# Side-chain swaps in a minibinder against a hemerythrin domain

The starting design is a 63-residue minibinder whose two helices lie against a largely helical target, a hemerythrin domain-containing protein from Rhodoferax sp.

Starting binder: DRFRREMFRFLRGFRRVRRFFRRRIRRTRSRRTRARLRQMKYEAERIFIEAFLEILLEYANNQ

Target: MIDHHHEEERDLFPAVLAASSPGAEYDKVQRIVNRLTAEHREIEAIWRELEPAVHQLAKRKPATIDGVAVASLVQKYQAHAQFEEETFLPLSALILGRRDGKMALLGLALHMRHVLRAAKRGLRRS

In silico complex, binder last:
């Protein structure tokens, strides 16, 4: 999780900014990147509070997960992901170029997301 | 210990996705193509993170 955020901030955000047109487009990308970065810090703060208990459970040791903290983390991550998908993703795709097989790969990744979620629910239900 | 098995399944999938994209990014010389691959990597990683958080929430609700 934290490595995911830091790699995005270190590698992707600068690449999109560098490819942006000076002026309004650059300023818009900068504002979006700043918001995403601030959201990463909030999400990471909650995760850091939960991580010790999750680590204990992974080691087959008893631990109690703070349910309020998890619910808050889920809500914040979903809102963060939705904002990124609705604003940053279309804009960065436009800026980075539109005419390679990468749009097909993005479609595959989104399809994998739906398949994974459905499979997860099916395992828990039947 | 269903929660623990699901957690490790997620972790293996997450690591495989990260390795798959990192290898392809390393082999790509075009800066624009590398940036697009990074975007795809982060989108795929978010799918795994969301699935993990759903697992964690279910565990917390049933502990």

The binder's second helix makes most of the contacts. Its K41, Y42 and E45 meet a polar patch around target H4 and E7, while its L53, L56, L57 and A60 cover a hydrophobic surface including target I65, V70 and Y77.

All structures and effects described here are computed, and none has experimental confirmation. Each variant is compared with the parent sequence, the best design up to that point, and swaps always refer to binder residues.

## F14->Y and I47->R

Could F14->Y with I47->R weaken the interaction with the target? Unlikely; the pair is predicted to strengthen it, and both swaps enter the parent sequence.

In the first helix, F14 has no stable partner, whereas Y14 grazes target M1 and H4. In the second, R47 keeps isoleucine's contact with target L116 and brings a positive charge near target E85. Either added polar group may suit its surroundings, but their effects cannot be separated here.

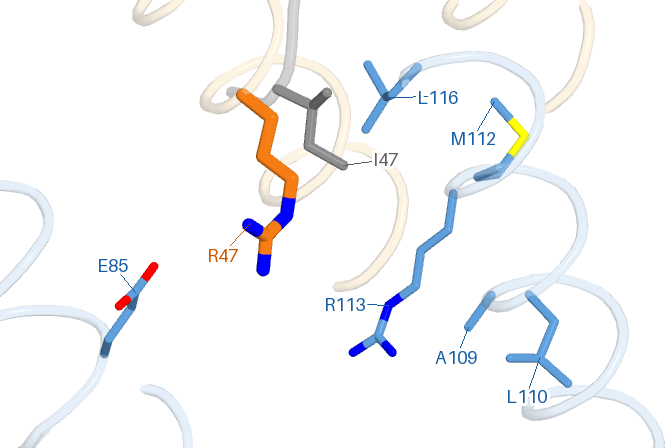
I47->R near target E85 and L116, with the old side chain gray, the new one orange and target residues blue. Throughout, dashed lines are the polar contacts of just the one model drawn; some don't hold up in repeat predictions, and the text doesn't count them.

## F8->I and E45->R

Is the variant with F8->I and E45->R predicted to be the better binder? No, it is predicted to be far worse.

The first-helix swap loses contact with target A58. R45 gains a salt bridge to target E8 but gives up glutamate's hydrogen bond to target H4. Either loss could matter, and an attractive new charge pair is no guarantee of improvement.

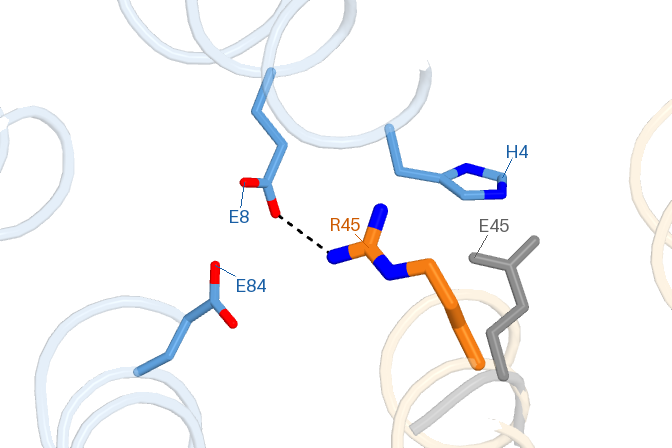
E45->R beside target H4, E8 and E84, with the old binder laid onto the new pose.

## Q63->M

If we make Q63->M, do we lose affinity? Yes, predicted affinity falls.

At the binder's C-terminus, methionine still rests against target T64 and I65, but glutamine's hydrogen bond to the I65 backbone disappears. That bond probably helps secure the end of the chain.

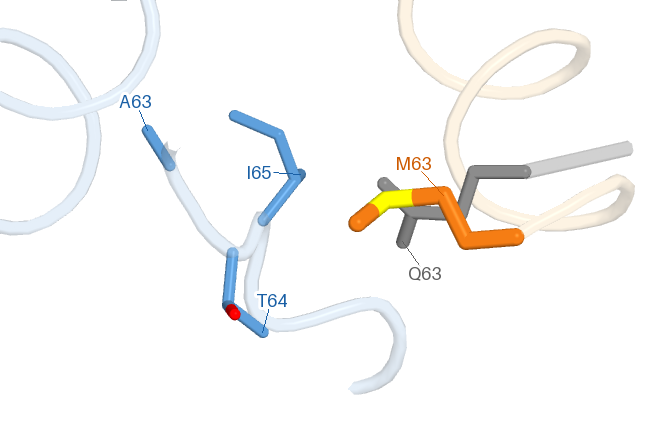
Q63->M beside target A63, T64 and I65.

## M40->E

Could M40->E weaken the interaction? Unlikely; modelled binding stays similar, and the parent sequence stands.

Methionine in the second helix touches target L105, L108 and A109, while glutamate keeps only L108. This hydrophobic contact seems to contribute little.

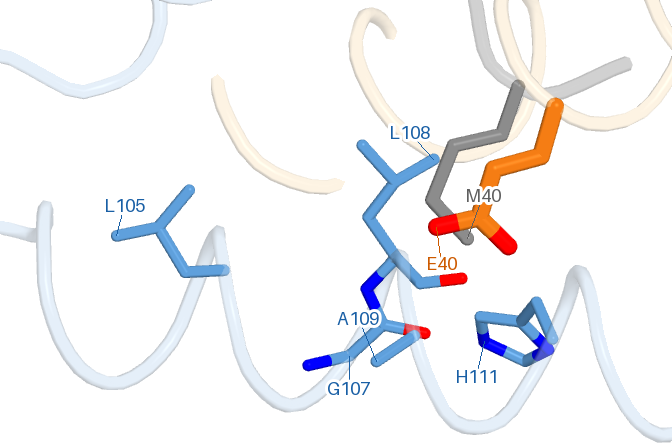
M40->E near target L105, L108 and A109.

## K41->R

Is the K41->R variant predicted to bind better? No, it comes out comparable, so lysine stays.

Both side chains form a salt bridge with target E7, suggesting that either positive group serves.

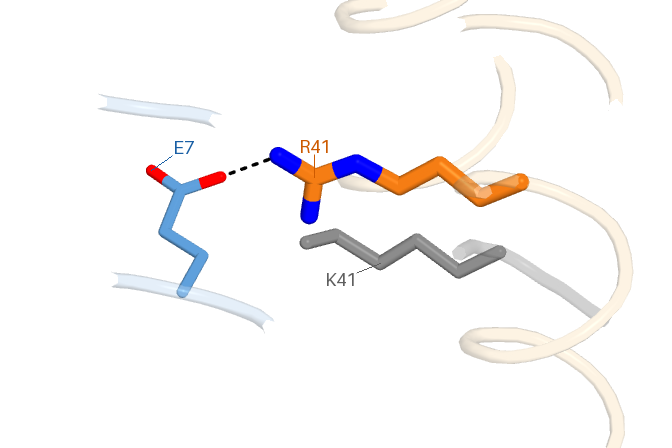
K41->R beside target E7.

## S30->D

Does S30->D cost affinity? No, affinity is expected to hold, though the swap is not carried forward.

Position 30 lies in the loop between the binder's helices, where neither serine nor aspartate makes a lasting target contact.

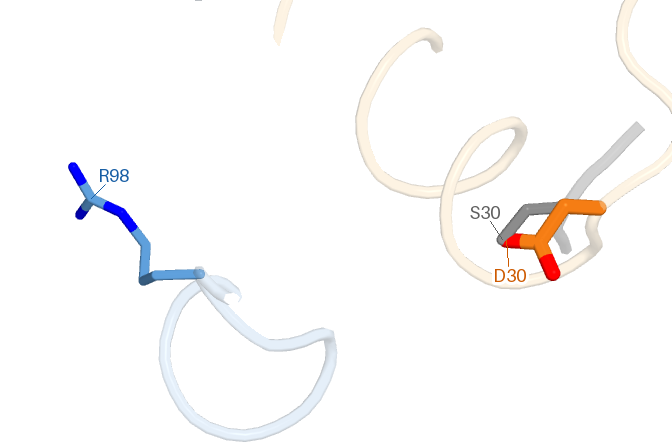
S30->D with target R98.

## E50->L and F52->Y

Could E50->L with F52->Y weaken binding? Unlikely; the prediction is stronger binding, and both second-helix swaps join the parent sequence.

L50 keeps the contact with target Y77 and adds target Q78. Y52 lies against target W47, as phenylalanine does, and nearby binder R46 gains contacts with target H4, E8 and E84. Leucine plausibly suits an aromatic neighbor better than a charged glutamate does, although neither swap is tested alone.

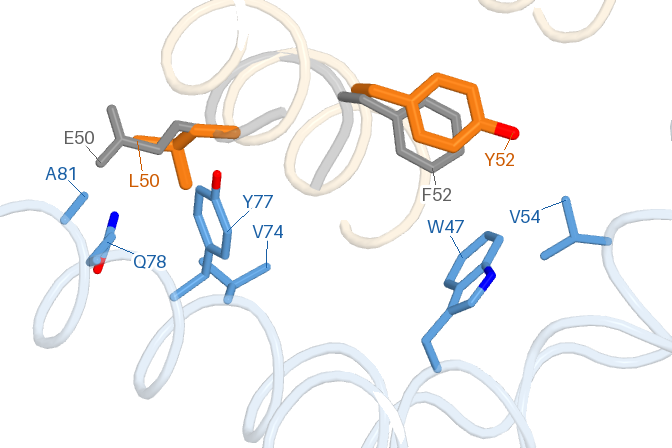
E50->L and F52->Y with target W47, Y77 and Q78.

## M40->V and R47->H

Do M40->V and R47->H make a better binder? No, predicted binding is comparable, and neither is kept.

V40 retains target L105 and A109 but loses L108. H47 stays against target L116 without the salt bridge that R47 now makes to target E85, so that bridge appears dispensable in this combination.

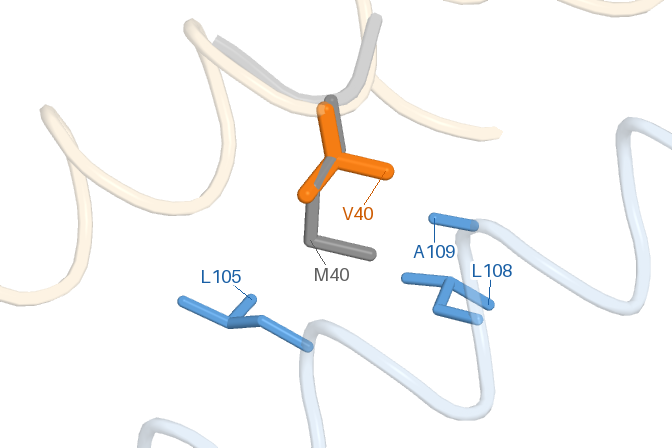
M40->V near target L105, L108 and A109.

## E43->Q and A60->P

If we make E43->Q and A60->P, do we lose affinity? Yes, computed affinity falls sharply.

Midway along the second helix, Q43 trades faint contacts with target E85 and R113 for packing against L89. P60 loses alanine's contact with target I65, and binder L56 and Y59 lose that partner too. Proline lacks the backbone NH that a helix uses for hydrogen bonding and may distort this end, though Q43 could share the blame.

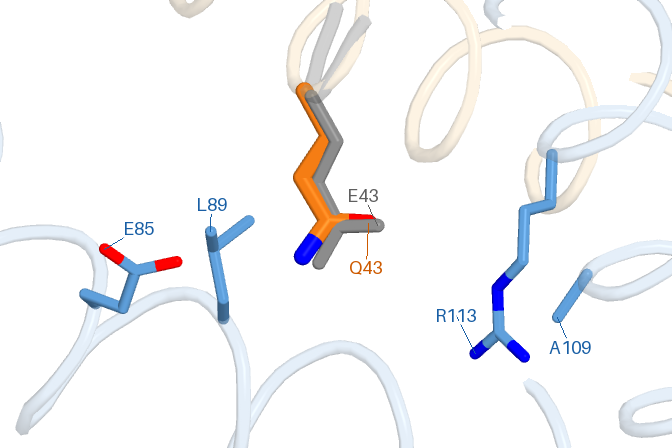
E43->Q among target E85, L89 and R113.

## A60->V

Could A60->V alone weaken the interaction? Yes, it is predicted to.

Valine reaches target G67 as well as I65, but binder L56 loses its hold on target I65. A branched side chain, less comfortable in a helix than alanine, may be too bulky for this close approach.

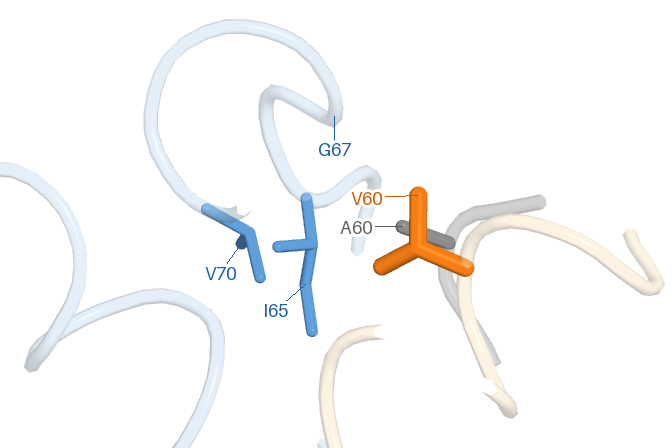
A60->V against target I65, G67 and V70.

## S30->N and A60->I

Is the variant with S30->N and A60->I the better binder? No, it is predicted to be much worse.

Loop position 30 only brushes target D100 before and after. I60 adds target V70 to its contact with I65, yet binder L56 again parts from I65. That loss accompanies every replacement of A60, making isoleucine the likelier cause.

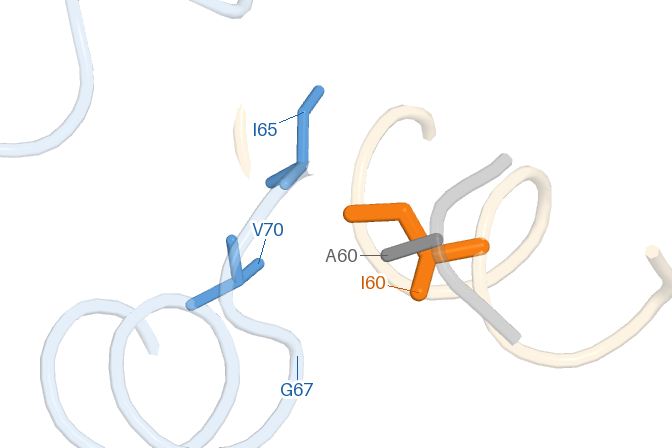
A60->I against target I65, G67 and V70.

## Y14->F and A35->G

Do Y14->F and A35->G cost affinity? Yes, modelled affinity drops.

Removing the hydroxyl at position 14 ends its light contact with target M1 and H4. In the second helix, A35 rests on target L96, whereas glycine only skims L12 and L96. Binder R38 also loses its salt bridge to target D11. The missing hydroxyl, the missing methyl or glycine's flexibility could each contribute.

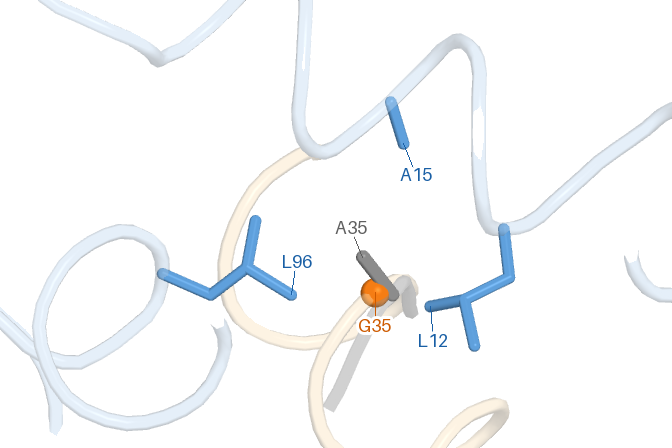
A35->G near target L12, A15 and L96.

## Q39->F and L50->F

Could Q39->F with L50->F weaken the interaction? Yes, weaker binding is expected.

In the second helix, F39 gains target A93 and L96 but loses L12 and the hydrogen bond to S92. F50 adds target A81, while binder Y42 shifts its contacts from target E7 to E84. The larger rings touch more residues but may disturb the polar fit nearby.

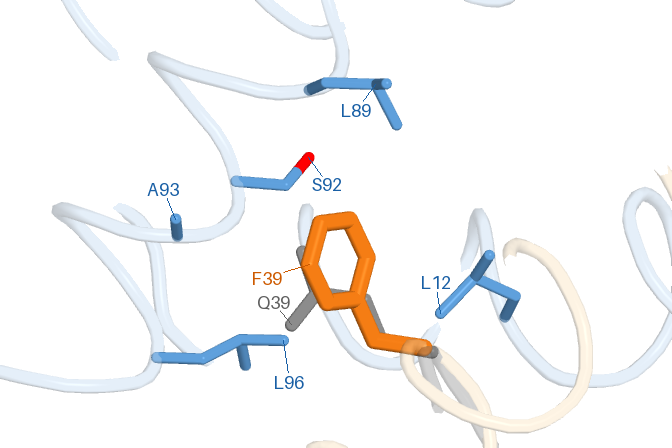
Q39->F among target L89, S92, A93 and L96.

## R9->Y

Is R9->Y predicted to improve binding? No, the variant is comparable and is set aside.

In the first helix, arginine's glancing contact with target G122 gives way to tyrosine lying against target L123. Binder R4 loses its hydrogen bond to the backbone of target A58, so the changes may cancel.

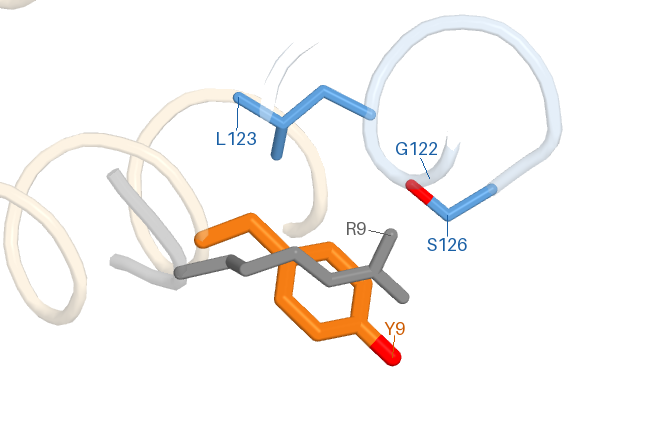
R9->Y near target G122, L123 and S126.

## F20->I

If we make F20->I, do we lose affinity? No, predicted affinity is kept, with no gain to carry forward.

This first-helix position loses target L108 but still meets M112, so a smaller hydrophobic side chain seems sufficient.

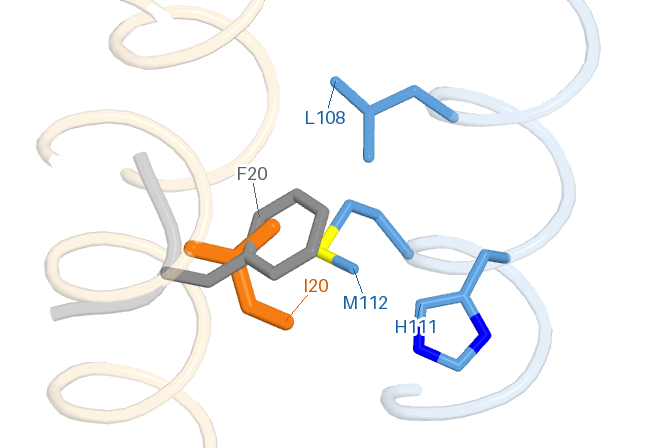
F20->I near target L108, H111 and M112.

## M40->N and L50->F

Could M40->N with L50->F weaken binding? Unlikely; computed binding stays similar, and the parent sequence is unchanged.

N40 gives up most of methionine's packing, just reaching target L105, while F50 meets target Y77 and Q78 as leucine does. Since F50 is tolerated here, Q39->F becomes the stronger suspect in the earlier pair.

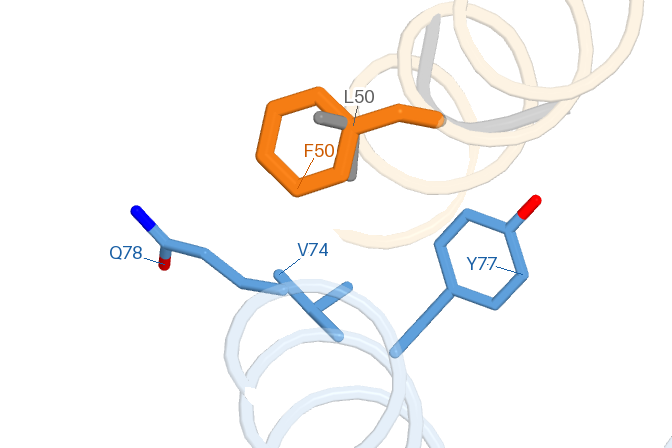
L50->F beside target V74, Y77 and Q78.

## F3->P and R36->K

Is the variant with F3->P and R36->K predicted to bind better? No, about equally well, and neither swap is adopted.

Near the binder's N-terminus, P3 loses contact with target L57. In the second helix, K36 keeps target L105 but loses L96 and arginine's hydrogen bond to the A93 backbone. These contacts appear to matter little.

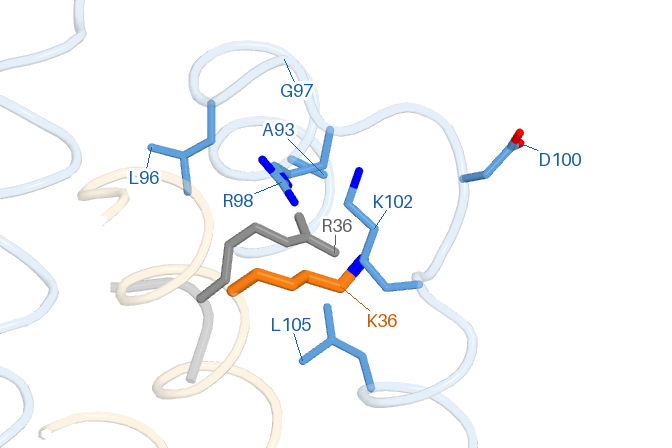
R36->K near target A93, L96 and L105.

## R46->L

If we make R46->L, do we lose affinity? No, we are predicted to gain it, and the swap is kept.

In the middle of the second helix, leucine preserves arginine's packing against target H4, Y77, A81 and E84 while shedding salt bridges to E8, E84 and E85. Stripping water from a charge is costly, and those bridges may not repay it. The pose also shifts, with binder R22 pairing with target E7 and binder A35 reaching target A93, so the benefit may not be purely local.

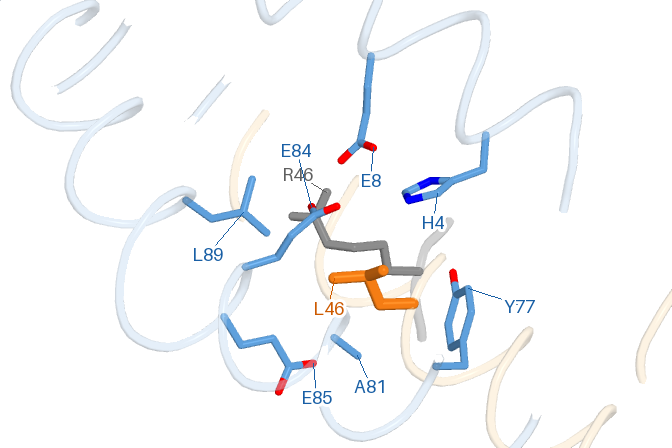
R46->L among target H4, E8, Y77, A81, E84 and E85.

## The resulting design

The best design overall carries F14->Y, R46->L, I47->R, E50->L and F52->Y. It is predicted to bind far better than the start, with a confidently modelled interface.

Final binder: DRFRREMFRFLRGYRRVRRFFRRRIRRTRSRRTRARLRQMKYEAELRFILAYLEILLEYANNQ

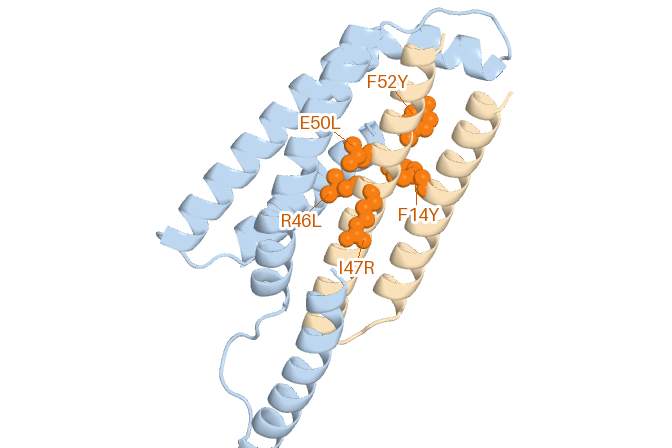
The final complex, with the target pale blue, the binder pale orange and side chains that differ from the start as orange spheres.

## What does this target want from a binder?

The predictions favor a long hydrophobic face on the second helix. Binder L46, I49, L50 and L53 gather around target Y77, an aromatic residue at binder position 52 meets target W47, and binder L56 and Y59 cover target I65. Position 60 does best as a small alanine, and Q63 adds a hydrogen bond to the target backbone.

Around that face, the favored design is more polar. Binder Y14 hydrogen-bonds to target D3 and binder E45 to target H4, while binder R18, R22 and K41 pair with target E7, and binder R47 with target E85. Several of these preferences rest on paired swaps or contacts alone. Binder positions 9, 20 and 40 tolerate the alternatives tried.

The predictions argue against bulkier residues at binder position 60 and methionine at 63. With less certainty, because the swaps come in pairs, they also disfavor proline at 60, glycine at 35, phenylalanine at 39 and a charge reversal at 45.